Designing a minibinder for an NTF2-related export protein

The target is an NTF2-related export protein from flowering plants (Mesangiospermae), possibly just one domain of it.

Target sequence: MRARPNNPSIQRLRRRQEAEMDPDAVAKAFVEHYYSTFDTNRAGLANLYQESSMLTFEGQKIQGSPNIVAKLTSLPFQQCKHSITTVDCQPSGPAGGMLVFVSGNLQLSGEQHALKFSQMFHLMPTPQSSFYVLNDVFRLNYA

Starting binder sequence: GWERELRELHDEVRRAAEARDIERLRELLEELRRLRREVSREEEAAARRGRGGSREERELRRLVDEIERLETAARFLIKLMEASQ

Predicted structure:
Amino acid sequence: MRARPNNPSIQRLRRRQEAEMDPDAVAKAFVEHYYSTFDTNRAGLANLYQESSMLTFEGQKIQGSPNIVAKLTSLPFQQCKHSITTVDCQPSGPAGGMLVFVSGNLQLSGEQHALKFSQMFHLMPTPQSSFYVLNDVFRLNYA
Amino acid sequence: GWERELRELHDEVRRAAEARDIERLRELLEELRRLRREVSREEEAAARRGRGGSREERELRRLVDEIERLETAARFLIKLMEASQ
């Protein structure tokens, strides 16, 4: 076992294992991917939802990936930009789930004022060591 | 006063959205527009009574901005329901 002046092979393997399931890193990466995809190609969100997934969008409950994606792609605006203010996350119990709470602003093309919003995701692991959205709750904040 | 009326309009918009009552949302949007015009007239009057940037004028400006934000939300909700399947 040999490397240049420093032999990190064993420590690198341990660090990879110890870094697995870093909730903050997972949440940050998910949020960046979700809203970038939402703002550029909403249909691309299909891979994040499954048949068991549920979206509640301003109180409307929608079950299953095809219905959720149809809802998101039918939203009545051509262009939008999410600007994220805060992201919080917590592991959601022993099954590897993650709660992600987001607050921010949604700017719609053609509107002068952004809409304040909050969104909660419950992420669950996949066999491919990725995550899918099991629950998704979106609300405008009027105050 | 106007702040209480605005809080009531916030609640009514939320209830209309939950009930998916698009006609009520349209009525509420018109009520918001009327309220905004009323507060804006007082904002202009306050500007004429004092130097620009008075405390009264700033408070009225904040209220107008809040009404405009609720108008934006109501417009979005109406569009959302018009696009519903």

Every structure and every effect on binding described here is predicted by computation, not measured.

1. What does the swap R75M, in the binder's third helix, do to the starting design? It makes no real difference to the ranking, so the start remains the baseline. R75 forms a salt bridge with target E111, whereas the uncharged methionine only grazes it, and binder T72 also loses touch with E111. The salt bridge appears dispensable.

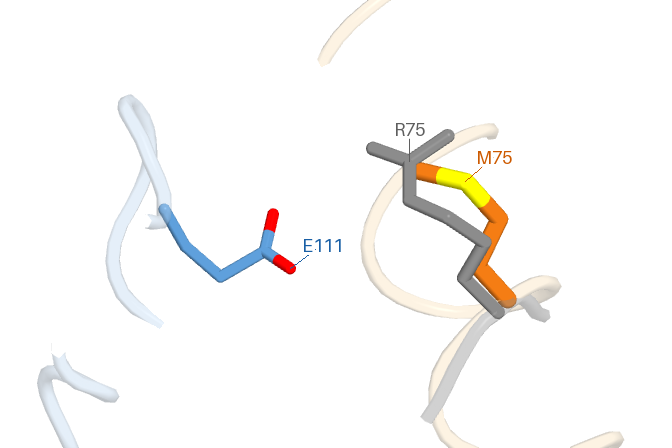
R75M beside target E111, with the old side chain gray, the new one orange and target residues blue. Dashes in these pictures mark polar contacts in a single prediction; the text follows the consensus of the predictions, so the two can differ.

2. How does F76L, one position along, fare? It brings a predicted gain and becomes the baseline. The phenylalanine lies against target F57, P76, F77, L108, L115 and L140. Leucine keeps F77, L108, L115 and L140, while binder L77 loses contact with target E58. The shrinking contacts do not explain the gain, though a smaller, more flexible side chain may settle more easily into this hydrophobic patch.

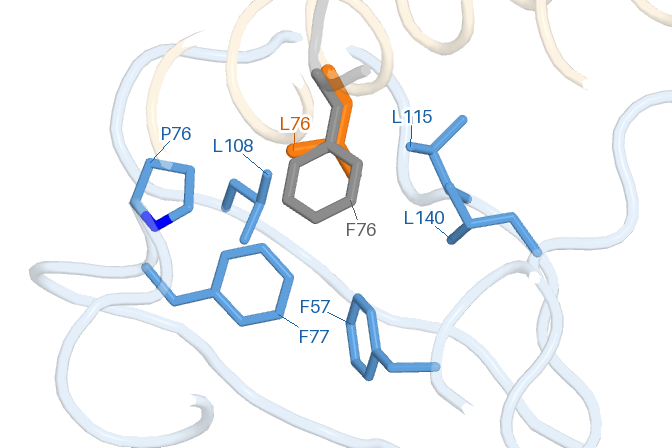
F76L with target F57, P76, F77, L108, L115 and L140.

3. What happens with T72L, a turn earlier in the same helix? The design ranks higher, and the swap is carried forward. Threonine touches target E111 and L115, and leucine reaches H113 as well. Binder L77 regains target E58, although binder L76 loses L108 and L115. Leucine probably covers this surface better, and it is also a better helix former than threonine.

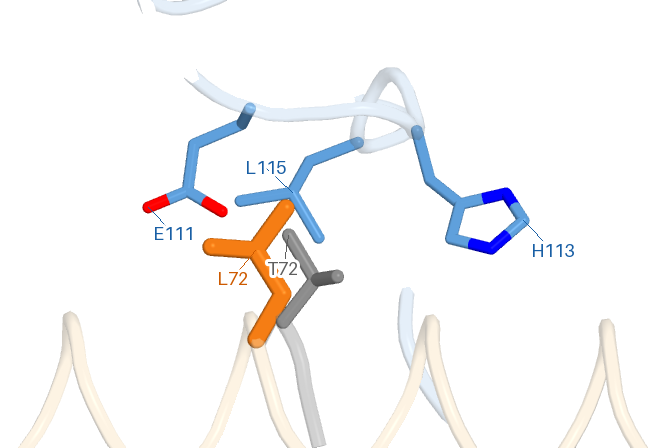
T72L with target E111, H113 and L115.

4. Where does R69F, also in the third helix, leave the design? It ranks far lower, and the swap is dropped. Arginine rests against target H113; the ring leaves it for L115, K116 and Y142, and binder L76 recovers target L108. A rigid aromatic group may sit poorly here, but the contacts show no clear cause for so large a drop.

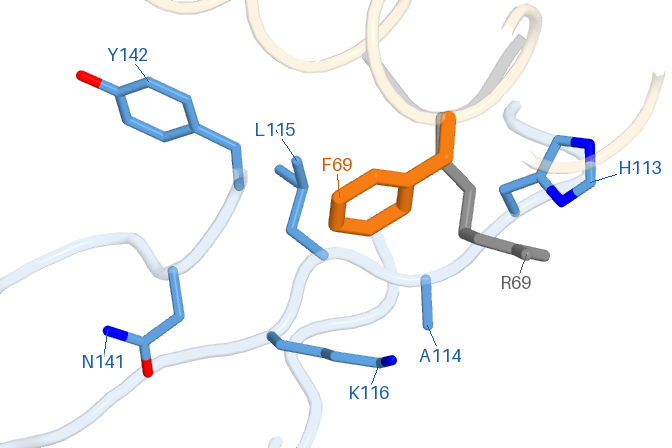
R69F with target H113, A114, L115, K116, N141 and Y142.

5. What comes of H10R/A73L, which alters the first and third helices together? The result is a predicted gain, and both swaps join the baseline. R10 keeps the histidine's hydrogen bond to the backbone of target Y142 and its contact with A143, and also leans on Y142. L73 touches Y142, as alanine does, and extends to target L140. Binder R14 and A17 meet Y142 as V13 leaves it, and binder L76 regains target L108. A snugger fit around the tyrosine is a plausible reason, but neither swap can be credited alone.

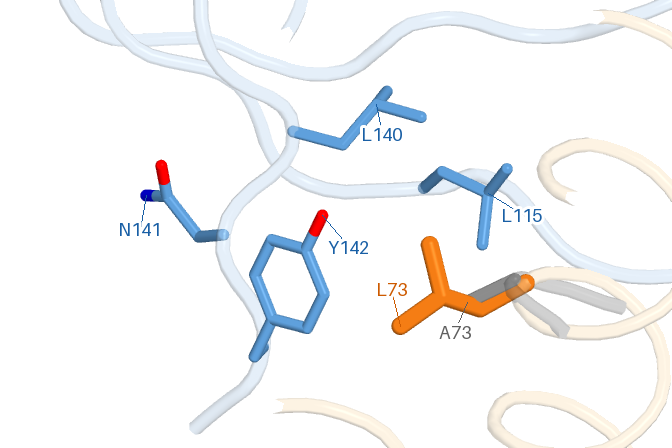
A73L with target L115, L140, N141 and Y142.

6. How does L72I compare with this new baseline? The two are about level, so leucine stays. Isoleucine touches the same target residues, E111, H113 and L115. Binder R69 gains a hydrogen bond to the backbone of target A114, while binder S84 loses one to target K71. Either shape of nonpolar side chain seems to serve.

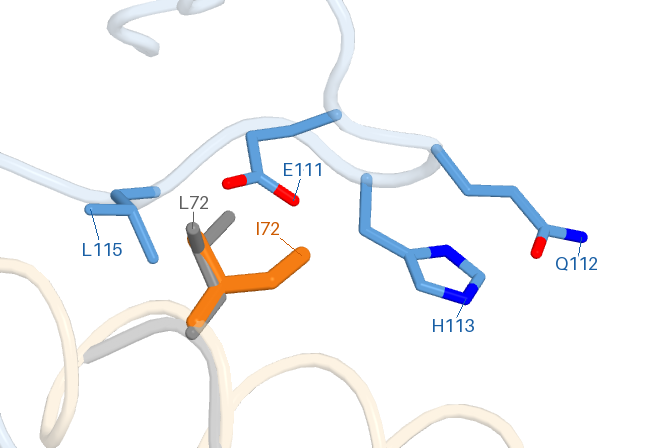
L72I with target E111, Q112, H113 and L115.

7. What is the effect of S84T, near the binder's C-terminus? The ranking holds steady, and the swap is not kept. Serine hydrogen-bonds to target Q60 and K71. Threonine keeps the bond to Q60 and nestles against that residue but lets go of K71, which suggests that the K71 bond is not essential.

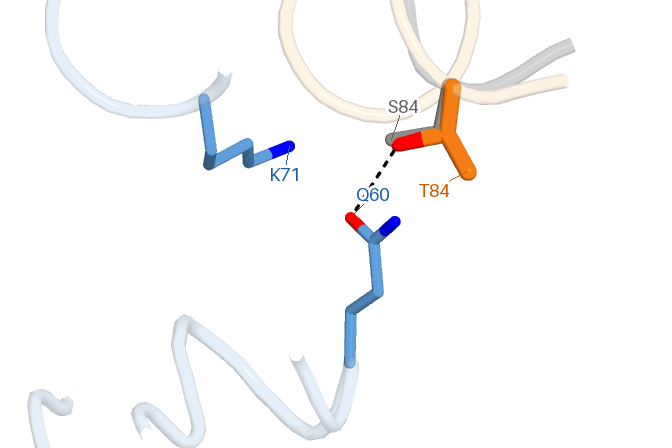
S84T with target Q60 and K71.

8. How does K79F, in the third helix, turn out? It gives a large predicted loss, and lysine stays. Both side chains lie against target P76, so the ring finds no new partner. Meanwhile binder L76 loses target L108, and binder S84 loses its hydrogen bonds to Q60 and K71. The bulky ring may nudge this end of the helix out of place.

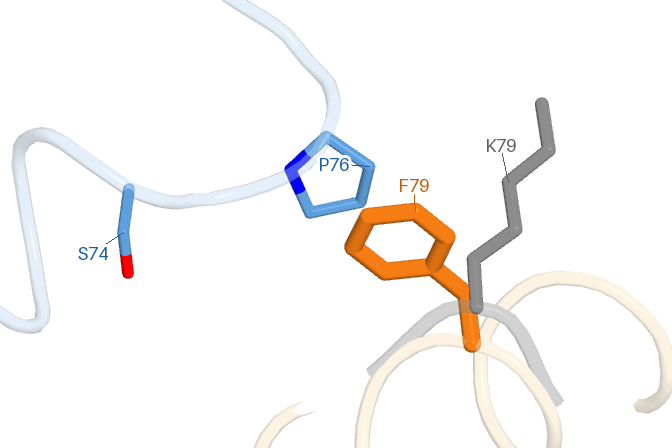
K79F with target S74 and P76.

9. What does L77I do in the same helix? It leaves the ranking essentially unchanged, and the baseline stands. Isoleucine keeps leucine's contact with target Y142 and adds E58, while binder V13 returns to Y142. The two side chains are alike in size and hydrophobicity, and the added contacts bring no evident benefit.

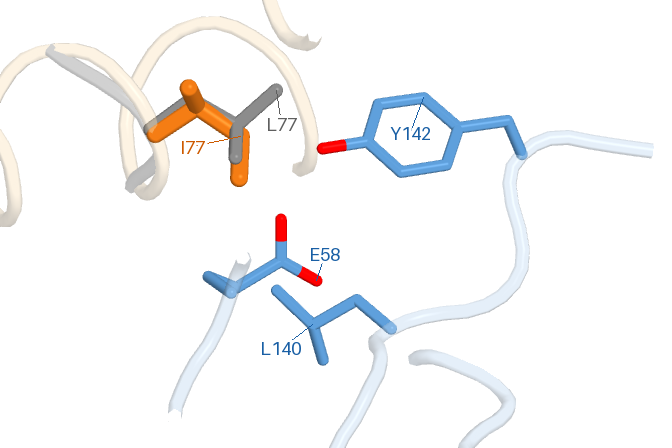
L77I with target E58, L140 and Y142.

10. How does the binder respond to L72R? The design ranks far lower and is set aside. Arginine forms a salt bridge with target E111 and touches Q112 and H113, but gives up leucine's contact with L115. Binder E68 also loses H113, while V13 gains Y142. The salt bridge apparently cannot offset the cost of putting a long, charged group where a nonpolar one sat.

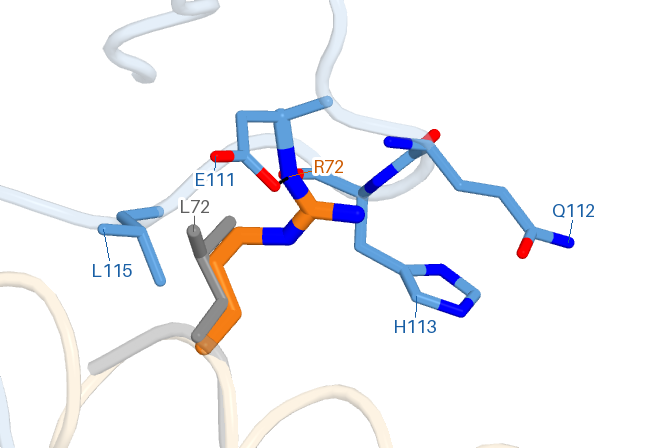
L72R with target E111, Q112, H113 and L115.

11. What about L72N at the same position? A large predicted loss follows, so leucine is retained. Asparagine merely brushes target E111, Q112, H113 and L115, in place of leucine's firm contacts. Its amide may be partly shielded from water without finding a hydrogen-bond partner, and asparagine is also a poor helix former.

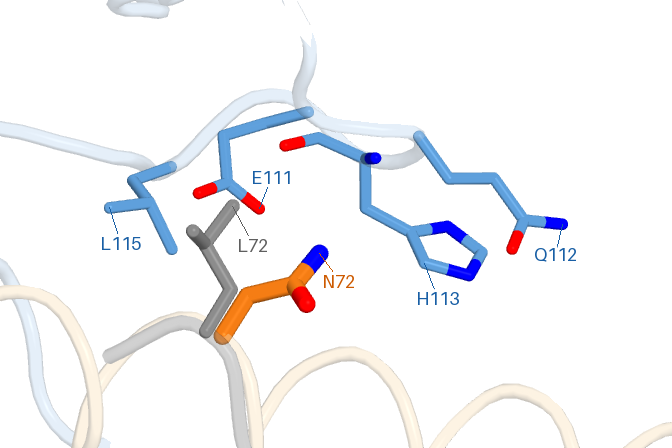
L72N with target E111, Q112, H113 and L115.

12. What does reversing a charge with R69E do? The design ranks about the same, and the baseline keeps arginine. Glutamate rests against target H113 just as arginine does. Taken with R69F, this suggests that the position suits a flexible, polar side chain that stays by H113, whichever charge it carries.

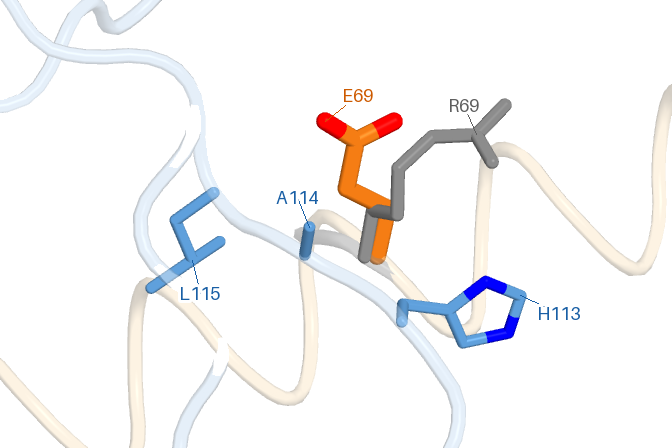
R69E with target H113, A114 and L115.

13. How does L77V rank? It comes out level with the baseline and is not adopted. Valine, though shorter than leucine, still touches target Y142, and binder V13 picks up the tyrosine too. As with isoleucine, a modest aliphatic side chain appears to be enough.

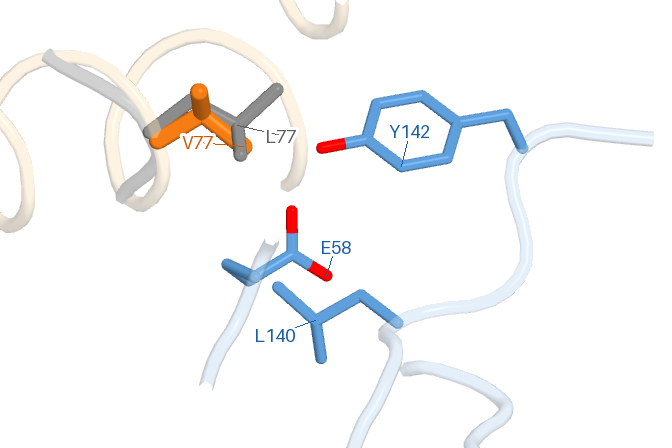
L77V with target E58, L140 and Y142.

14. And L77R? This swap is a predicted loss, and it is discarded. In place of leucine's nonpolar contact with target Y142, arginine forms a salt bridge with E58 and hydrogen bonds to Y142 and the backbone of L140. It also comes close to the like charge of target R139. Binder A17 loses Y142, L72 loses H113, and L76 loses L108. Repulsion and disturbed packing probably outweigh the new polar bonds.

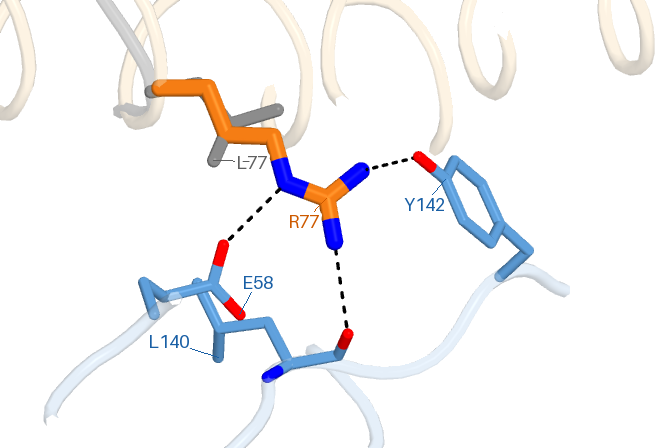
L77R with target E58, L140 and Y142.

15. What follows from R20Y, in a loop of the binder? There is no clear predicted change, so arginine remains. R20 hydrogen-bonds to the backbone of target E58, and tyrosine bonds to the backbone of E58, G59 and Q60. Such bonds may add little where water can supply similar ones.

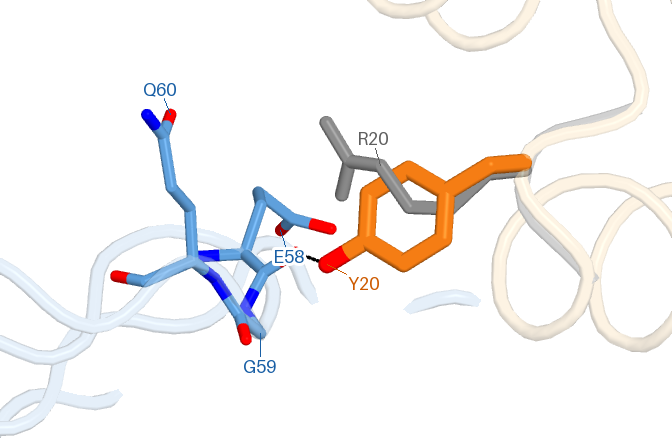
R20Y with target E58, G59 and Q60.

16. How does L73F, back in the third helix, compare? It ranks lower, and the baseline is unchanged. Phenylalanine touches target L140 and Y142, as leucine does. However, binder R14, A17 and L77 all lose Y142, while binder L70 gains it. The larger ring seems to crowd the tyrosine away from its other partners.

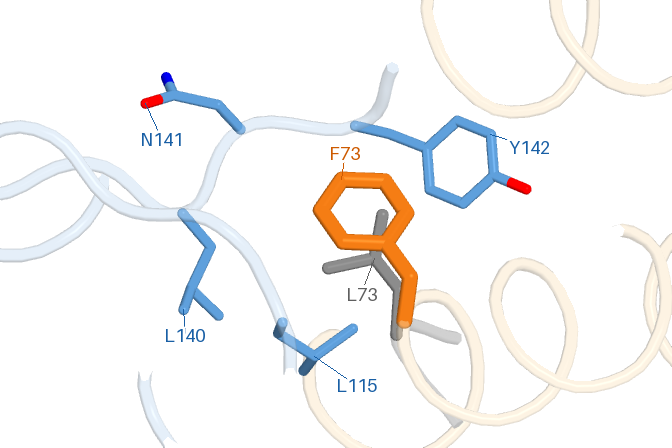
L73F with target L115, L140, N141 and Y142.

17. What is the outcome of R75P? The prediction is a loss, and the swap is left out. The salt bridge to target E111 disappears, and proline makes no lasting contact with the target. Binder L76 loses L108, and S84 loses its bonds to Q60 and K71. Since R75M gives up the same salt bridge without penalty, the likelier cause is that proline distorts the helix.

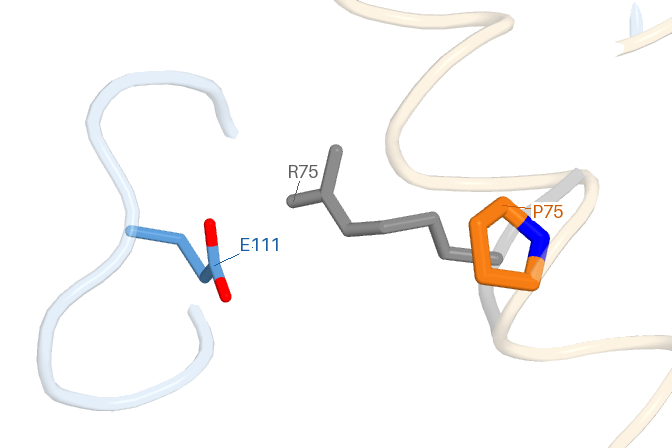
R75P with target E111.

18. What do the paired swaps L72A/S84E do? Together they rank about even with the baseline, and neither is kept. Alanine only skims target E111 and L115 and no longer reaches H113. Glutamate trades serine's hydrogen bonds to target Q60 and K71 for a salt bridge with K71. That bridge may offset a loss at position 72, or the small, helix-friendly alanine may simply be tolerated; the pair cannot separate these explanations.

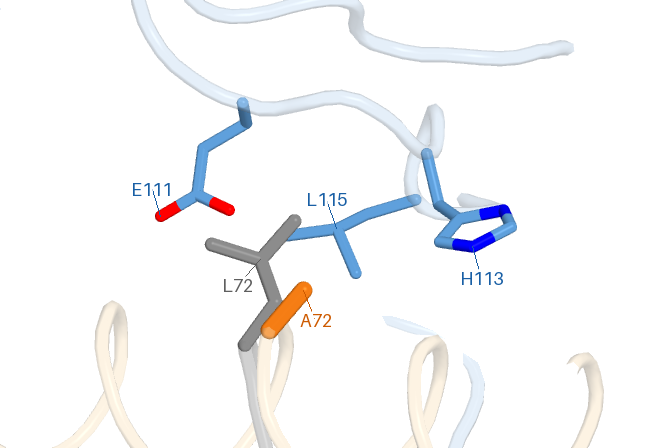
L72A with target E111, H113 and L115.

19. Where does L77Y place the design? It ranks lower than the baseline, so leucine stays. Leucine touches only target Y142, while tyrosine both lies against and hydrogen-bonds to E58 and Y142. Yet binder A17 loses Y142, and S84 loses its bonds to Q60 and K71. Like arginine, a large side chain with a polar tip seems to unsettle the surrounding interface.

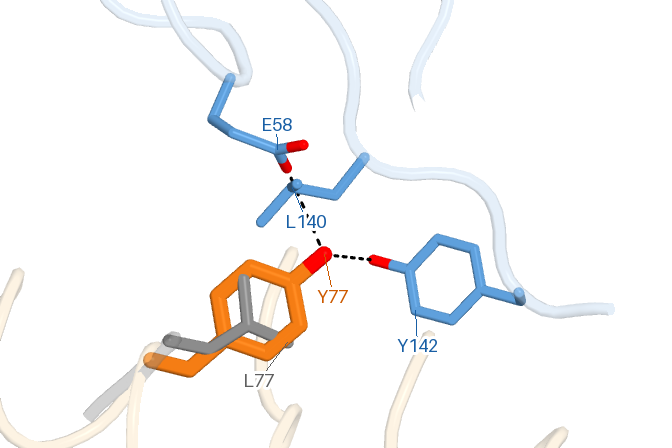
L77Y with target E58, L140 and Y142.

The best design overall is H10R/T72L/A73L/F76L. It ranks far higher than the start, and its interface is predicted with confidence.

Final binder sequence: GWERELRELRDEVRRAAEARDIERLRELLEELRRLRREVSREEEAAARRGRGGSREERELRRLVDEIERLELLARLLIKLMEASQ

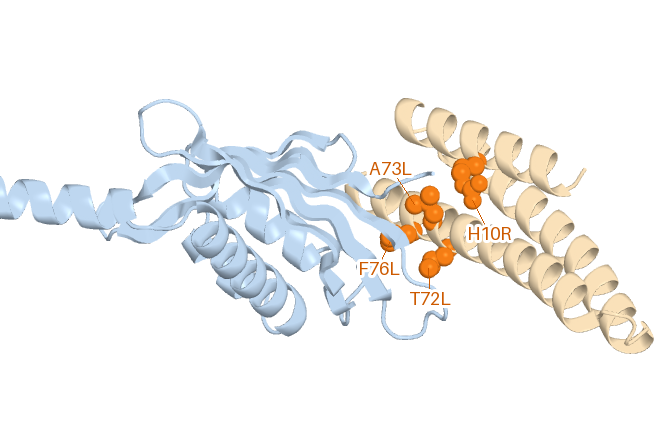
The final complex, with the target pale blue, the binder pale orange and the side chains that differ from the start as orange spheres.

For this target, the predictions favor medium-sized aliphatic side chains along the binder's third helix. Leucine is preferred to phenylalanine at position 76, against target F77, L108 and L140, and at 73, against L140 and Y142. Leucine or isoleucine suits 72, beside target E111, H113 and L115, and leucine, isoleucine or valine suits 77, beside Y142. Binder L80 covers target F57 and P76, while R10, R14 and A17 in the first helix help enclose Y142, though these positions are not tested individually.

The polar contacts around this core look more forgiving. The models accept arginine or glutamate at binder position 69, arginine or methionine at 75, arginine or tyrosine at 20, and serine or threonine at 84. They disfavor aromatic rings at 69, 73, 77 and 79, arginine at 72 or 77, asparagine at 72, and proline at 75. Overall, the predictions favor an intact helix and a close nonpolar fit over added hydrogen bonds or salt bridges.